# Swapping side chains on a nanobody against AseR

A lone histidine sits among the glutamates, lysines and nonpolar side chains of a helical site on the HTH-type transcriptional repressor AseR. That site was the target of a 122-residue nanobody. Every structure and binding effect described here was computed, and none was measured.

Target sequence: MGITKTEHFTEEQNELAILAKAIGHPARIAIIQHLIKVNSCICGDIVNELPLSQPTVSQHLKELKNAGLIKGNFEGNAICYCLNEEGFDKIKGFFEHINIYLENKKTQCC

Starting nanobody: QVQLVESGGGLVQAGGSLRLSCAASGSIYRIVVSGWYRQAPGKQRELVAVINILGLTQYADSVEGRSTISSDNAKNTVYLQLSSLKPEDTAVYYCNALIRTRDGGRPLQDYWGQGTQVTVSS

The predicted pose of the binder on its target:
Amino acid sequence: MGITKTEHFTEEQNELAILAKAIGHPARIAIIQHLIKVNSCICGDIVNELPLSQPTVSQHLKELKNAGLIKGNFEGNAICYCLNEEGFDKIKGFFEHINIYLENKKTQCC
Amino acid sequence: QVQLVESGGGLVQAGGSLRLSCAASGSIYRIVVSGWYRQAPGKQRELVAVINILGLTQYADSVEGRSTISSDNAKNTVYLQLSSLKPEDTAVYYCNALIRTRDGGRPLQDYWGQGTQVTVSS
Repeated sequence: MGITKTEHFTEEQNELAILAKAIGHPARIAIIQHLIKVNSCICGDIVNELPLSQPTVSQHLKELKNAGLIKGNFEGNAICYCLNEEGFDKIKGFFEHINIYLENKKTQCC
Repeated sequence: QVQLVESGGGLVQAGGSLRLSCAASGSIYRIVVSGWYRQAPGKQRELVAVINILGLTQYADSVEGRSTISSDNAKNTVYLQLSSLKPEDTAVYYCNALIRTRDGGRPLQDYWGQGTQVTVSS
């Protein structure tokens, strides 16, 4: 996997890219959908809900957490994972910019 | 209840500069997108500039190169600096923000200010 050179882009572009990259995997989309479905934090082993091995699920959870899309917190001897509202608000903000542009660009081709 | 209050409007000579401020008050948890729109008499409201929580910005072609939008998240305030003002910049300028409130469920809602008049004389 290649590493993008961040000095050529703004801090904002790099932060958004980290968020988008974290979403850009079917396993991580499935994890997010599961967290939505249960409408709460998940403590313990999520692997039983996914067609993935334990080490693979753990790595995807780490990637989502490091990007700021989920939060992990200890409750007893288990890690509980919840969606991080702020991370998704950042993504929403970018999509709102796209929507604002599309709504205002009515007569231009391509 | 959230309120957006604009300030900094007024009468300015062409070639001058203005700084508009929009302070959000009330039960604010997070501002996701904020910005400025304007409406001249007999025209549709148009985008001027927006900034999101990440600091990404977008400008209308008519003001690009002579405007700067910025935010101070600690003060829940968004600013629009306009320079090289032209008579066609005369309009009512409105603040708009998409805000997650502290109300139950933390809803994400759209708010508008009452507007501030900017008049650019020749």

Residues are numbered sequentially along each chain, without an antibody numbering scheme. In the starting model, the binder's Arg30, Arg100 and Arg106 faced an acidic patch formed by the target's Glu85, Glu86 and Asp89. The binder's CDR2 loop reached from the target's Glu12 and Leu16 across to the histidine, His97.

Each trial applied one or more swaps to the template, meaning the best design so far, and was compared with it.

## Trial 1: V33I/D110Y

In the presence of V33I/D110Y, predicted binding to the target was enhanced. In CDR1, Val33 had touched the target's Gly93 and Glu96, while the longer isoleucine reached Glu96, His97 and Ile100. In CDR3, Asp110 had lacked a steady partner, whereas tyrosine lay against Glu96 and hydrogen-bonded to it.

Added nonpolar contact and the removal of a negative charge near an acidic surface could both have helped, but this trial could not separate them. Both swaps entered the template.

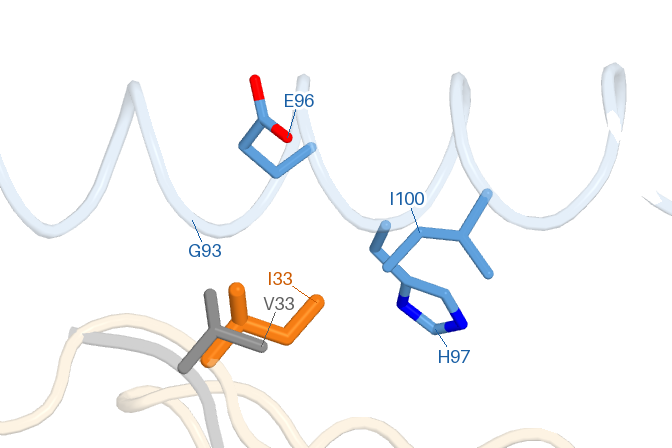
V33I beside the target's Gly93, Glu96, His97 and Ile100, with the old side chain gray, the new one orange and target residues blue. Here and below, any dashes link polar atoms that lie close in one sampled model; the description keeps to bonds found in a majority of the models.

## Trial 2: R106G/L108I

With R106G/L108I applied, binding was predicted to stay flat. Isoleucine at CDR3 position 108 rested against the target's Lys92, as leucine had. Glycine gave up Arg106's salt bridge to the target's Glu85, and the binder's Arg100 also lost hold of that glutamate. The contacts do not explain why these losses cost so little. The template was kept.

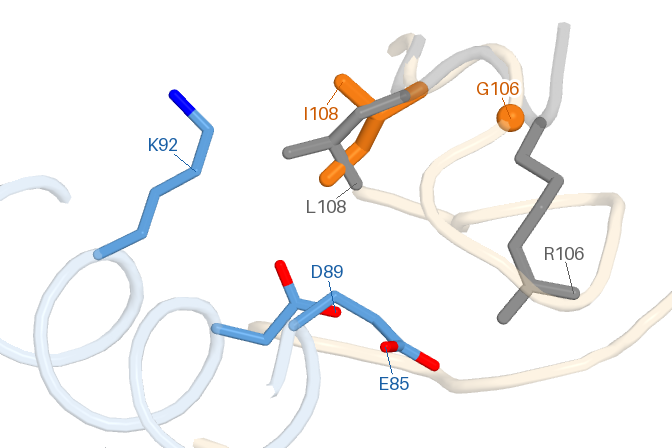
R106G/L108I near the target's Glu85, Asp89 and Lys92.

## Trial 3: I33G

Variant I33G showed essentially no change in predicted affinity. Glycine lost the isoleucine's contacts with the target's Glu96, His97 and Ile100, but the binder's Val50 and Asn52 settled against His97, perhaps compensating. Ile33 stayed, although its dispensability suggested that D110Y had mattered more in trial 1.

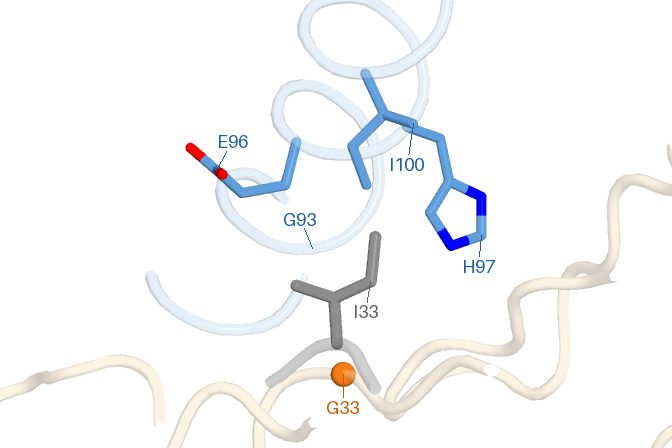
I33G facing the target's Gly93, Glu96, His97 and Ile100.

## Trial 4: R30F/R106G

When R30F/R106G was introduced, modelled binding was weakened. Arg30 in CDR1 had formed salt bridges with the target's Glu85 and Asp89, while phenylalanine only leaned on Glu86. The bridges from the binder's Arg100 and Arg106 to Glu85 also vanished.

R106G had been tolerated in trial 2, which cast suspicion on R30F, though removing two positive charges together may have been the problem. Neither swap was kept.

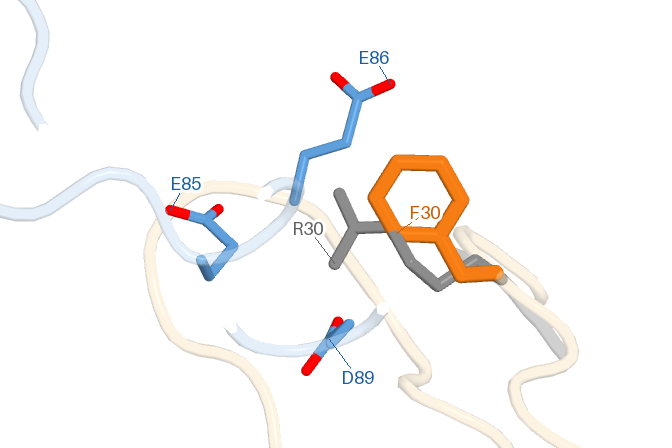
R30F with the target's Glu85, Glu86 and Asp89.

## Trial 5: I33V/L54P

I33V/L54P appeared to impair binding in the model. Valine only grazed the target near Glu96 and Ile100. In CDR2, Leu54 had spanned the target's Glu15, Leu16 and Lys90, whereas proline touched Glu12 and Leu16. Since even glycine had been tolerated at position 33, proline was the likelier cause. The pair was discarded.

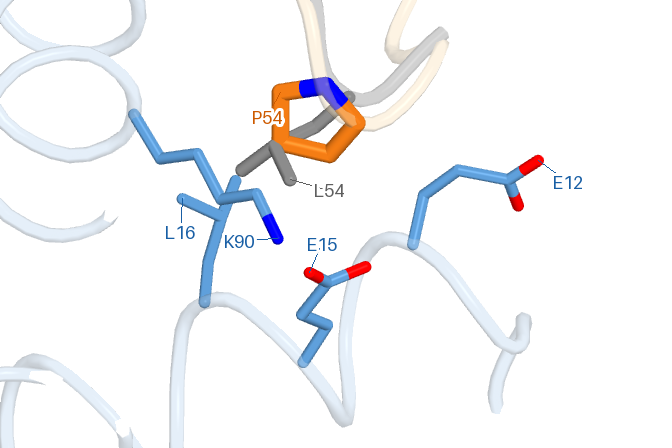
L54P among the target's Glu12, Glu15, Leu16 and Lys90.

## Trial 6: R100E

Due to R100E, the predicted interaction was severely undermined. Arg100 in CDR3 had formed salt bridges with the target's Glu85 and Asp89. With glutamate there, the model could not place the binder with confidence, so no new contacts could be read. Repulsion between like charges was the probable cause, and arginine stayed.

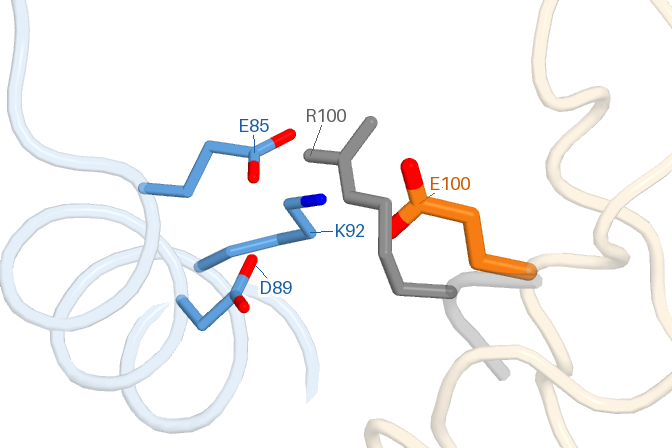
R100E near the target's Glu85, Asp89 and Lys92.

## Trial 7: Y110R

With Y110R present, computed binding was diminished. Arginine made a salt bridge to the target's Glu96, replacing the tyrosine's hydrogen bond and close packing. An exposed ion pair competes with water and may have been worth less than a ring lying along the glutamate's side chain. The template retained Tyr110.

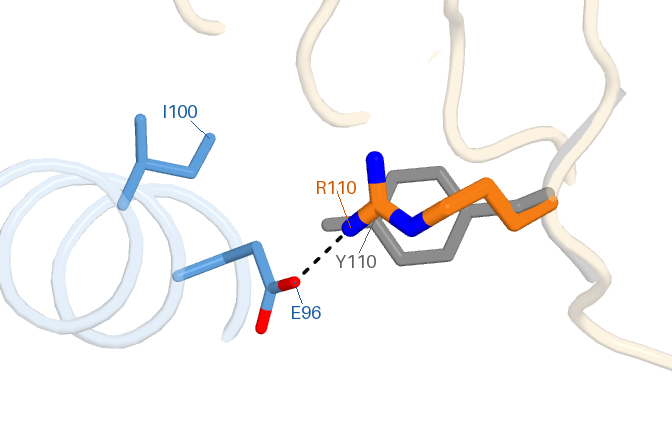
Y110R beside the target's Glu96 and Ile100.

## Trial 8: R100K

Applying R100K made predicted binding go down. Lysine still paired with the target's Glu85 and Asp89, but lacked arginine's packing against Glu85. The binder's Arg30 also lost its bridge to Glu85, and contacts loosened at Leu98 and Tyr110.

Charge alone seemed insufficient. Arginine's flat guanidinium group offers more hydrogen-bonding directions and may have organized its neighbors better, so it remained.

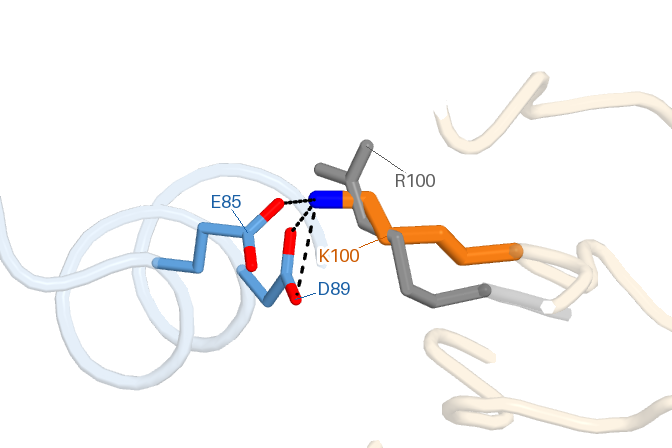
R100K with the target's Glu85 and Asp89.

## Trial 9: L54F

Variant L54F came out about level in predicted affinity. Phenylalanine preserved leucine's contacts with the target's Glu15, Leu16 and Lys90 and added Glu12. Meanwhile, the binder's Leu56 lost touch with the target's Glu12 and Phe94, so the ring may simply have gained what its neighbor gave up. Leu54 was retained.

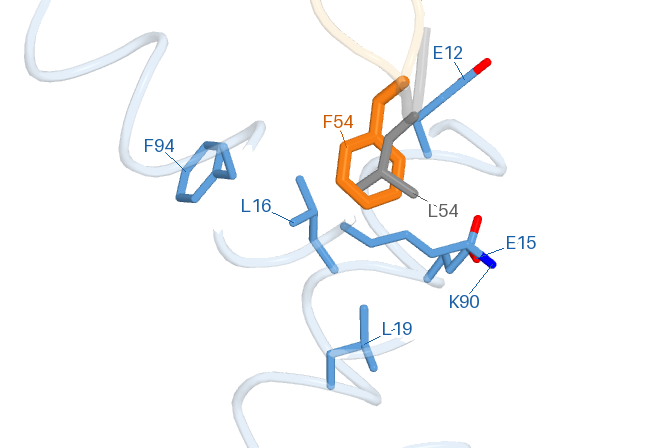
L54F among the target's Glu12, Glu15, Leu16, Lys90 and Phe94.

## Trial 10: L56M

When L56M was introduced into the template, modelled binding improved. Leucine at this CDR2 position had touched the target's Glu12 and Phe94. Methionine kept both and also reached Leu16. Its longer, unbranched side chain probably fitted this partly nonpolar surface more closely, and Met56 joined the template.

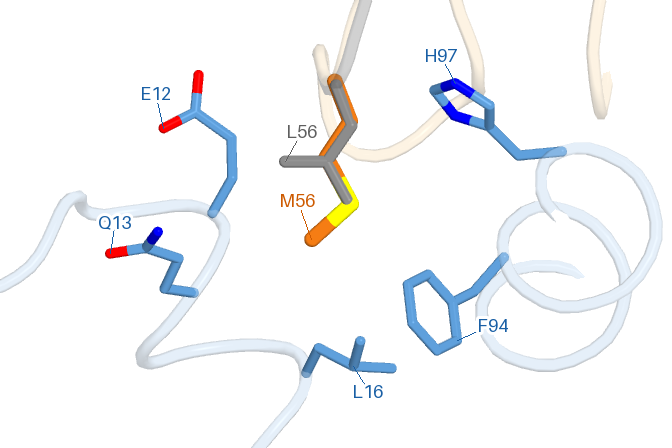
L56M near the target's Glu12, Leu16 and Phe94.

## Trial 11: V32I/M56L

V32I/M56L was predicted to impair binding. In CDR1, isoleucine touched the target's Asp89 and Lys92 just as valine had. Returning to leucine at position 56 surrendered the contact with the target's Leu16. That reversal of trial 10 was the likely cause, and the template stood.

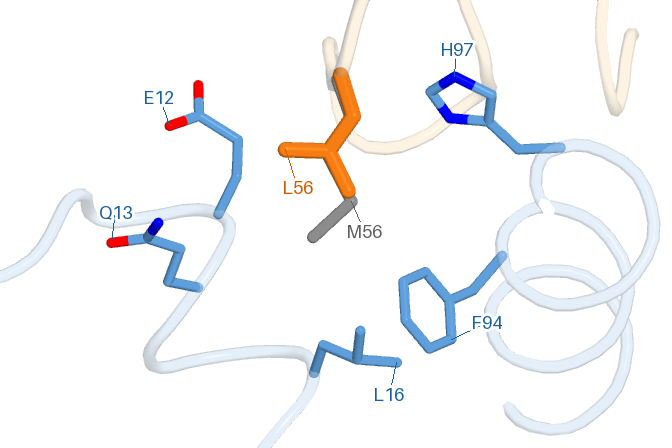
M56L with the target's Glu12, Leu16 and Phe94.

## Trial 12: R30Y/Q58R

Due to R30Y/Q58R, the computed interaction was weakened. Tyrosine hydrogen-bonded to the target's Asp89 but could not replace Arg30's salt bridges, and the binder's Arg100 lost its bridge to Glu85. In CDR2, Gln58 had touched the target's His97 and Tyr101, while arginine kept only Tyr101. Either swap could have been responsible, and both were dropped.

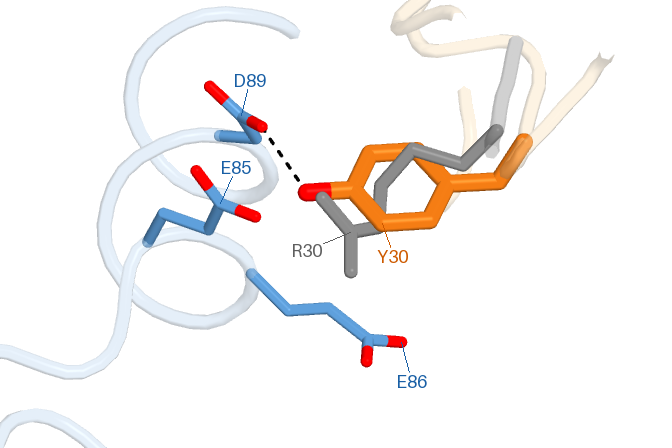
R30Y facing the target's Glu85, Glu86 and Asp89.

## Trial 13: R100N

In the presence of R100N, predicted binding was reduced. Asparagine offered neutral hydrogen bonds to the target's Glu85 and Asp89 in place of salt bridges, and the binder's Arg30 and Arg106 both lost their bridges to Glu85. As with lysine, the disturbance spread, suggesting that Arg100 supported a shared network. The template was unchanged.

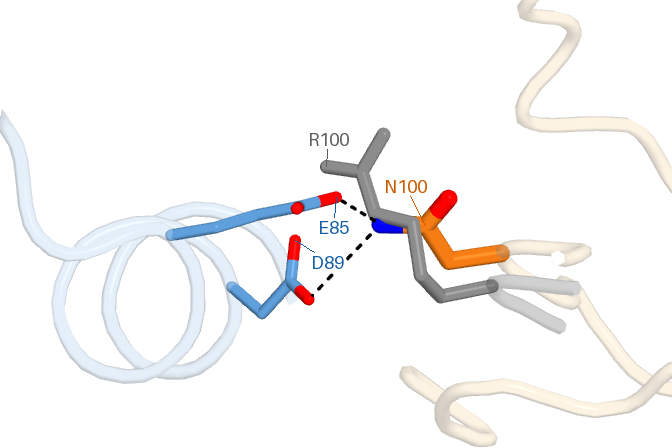
R100N beside the target's Glu85 and Asp89.

## Trial 14: I53D

With I53D applied, binding was expected to fall. Like isoleucine, aspartate at this CDR2 position lay against the target's Lys90, but it formed no salt bridge there. The binder's Arg30 also shifted its bridge from the target's Glu85 to Glu86.

A lysine presents a nonpolar stem as well as a charged tip, and isoleucine probably suited that stem better. Ile53 stayed.

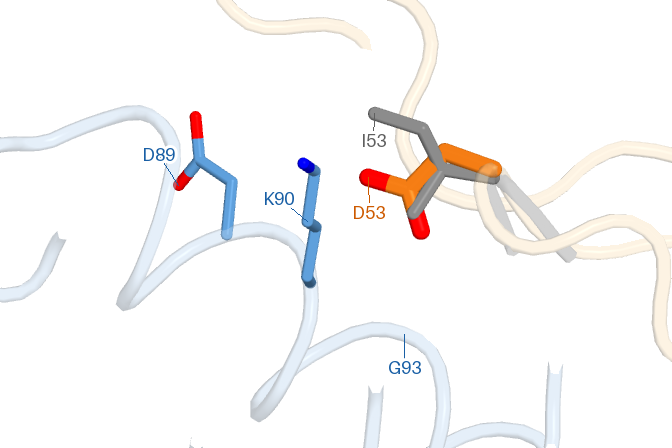
I53D near the target's Asp89, Lys90 and Gly93.

## Trial 15: N52V

Variant N52V showed a loss in predicted affinity. In the template, Asn52 of CDR2 sat against the target's Gly93 and hydrogen-bonded to His97. Valine touched both residues but could not make that bond. Leaving the histidine without this polar partner probably explained the loss, and asparagine was kept.

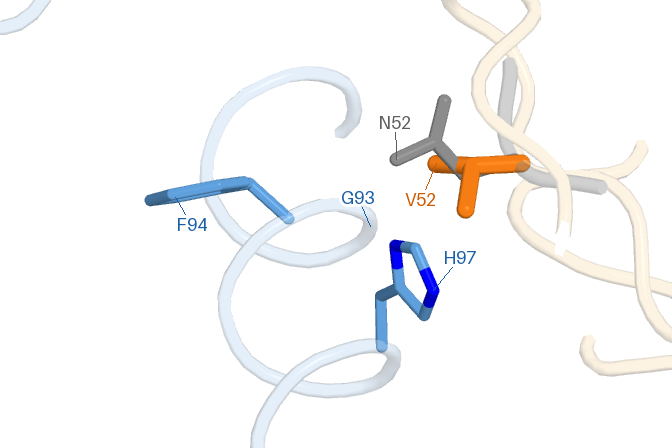
N52V with the target's Gly93, Phe94 and His97.

## Trial 16: Q58T

When Q58T was introduced, modelled binding was strengthened. Glutamine had rested against the target's His97 and Tyr101. The shorter threonine gave up Tyr101 but added a hydrogen bond to His97, and the binder's Val50 also came into contact with that ring. A compact polar side chain apparently suited the histidine, and Thr58 entered the template.

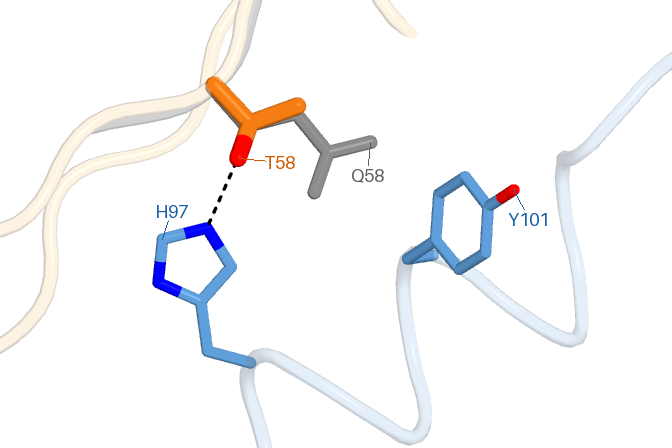
Q58T beside the target's His97 and Tyr101.

## Trial 17: L54P

L54P on its own appeared to impair binding in the model. Proline again touched the target's Glu12 and Leu16 while losing leucine's contacts with Glu15 and Lys90, which supported the reading of trial 5. Leucine and phenylalanine could both span this surface, whereas proline was probably too short and may have constrained the loop. Leu54 remained.

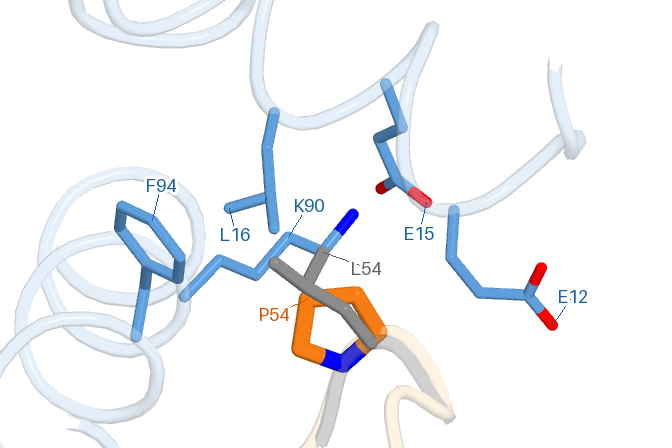
L54P among the target's Glu12, Glu15, Leu16 and Lys90.

## Trial 18: V32I

Under V32I alone, the predicted interaction was undisturbed. Valine and isoleucine both met the target's Asp89 and Lys92, so the extra carbon found no new partner. This pointed further to M56L as the cause of the loss in trial 11. The template kept Val32.

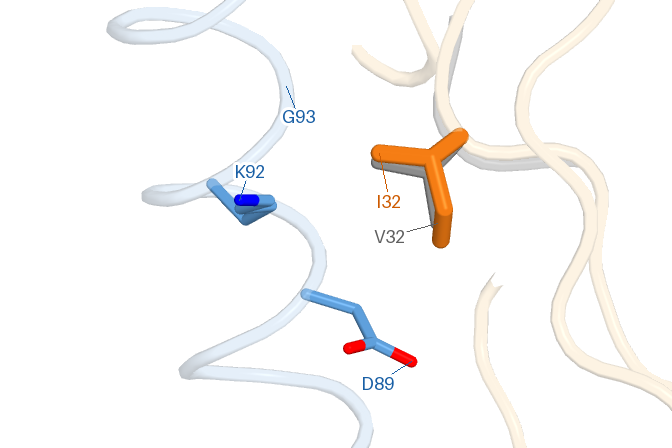
V32I near the target's Asp89, Lys92 and Gly93.

## The resulting design

The best design carried V33I/L56M/Q58T/D110Y. It was predicted to bind far better than the starting nanobody, and its interface was modelled with confidence.

Final nanobody: QVQLVESGGGLVQAGGSLRLSCAASGSIYRIVISGWYRQAPGKQRELVAVINILGMTTYADSVEGRSTISSDNAKNTVYLQLSSLKPEDTAVYYCNALIRTRDGGRPLQYYWGQGTQVTVSS

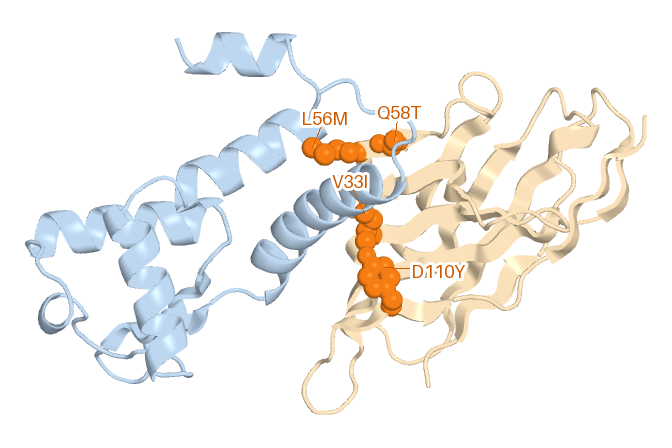
The whole final complex, with the target pale blue, the binder pale orange and side chains that differ from the start as orange spheres.

## What AseR wants from a binder

The predictions favored arginine against the target's Glu85 and Asp89. The evidence was clearest at binder position 100, where lysine and asparagine fell short and glutamate was far worse. Arg30 also looked worth keeping, although its aromatic replacements were only tried alongside other swaps. Arg106 seemed more expendable.

At the target's His97, the predictions favored small hydrogen-bonding partners, namely the binder's Asn52 and Thr58. At the target's Glu96, they preferred tyrosine at binder position 110, even over an arginine that formed a salt bridge.

Around the target's Leu16, Lys90 and Phe94, they favored nonpolar side chains with enough reach: isoleucine at binder position 53, leucine or phenylalanine at 54, and methionine at 56. Positions 32 and 33 were more forgiving of the swaps tried.

The models argued against acidic residues at binder positions 53 and 100, proline at 54 and valine at 52. On this charged surface, a side chain's shape and reach appeared to matter alongside its charge.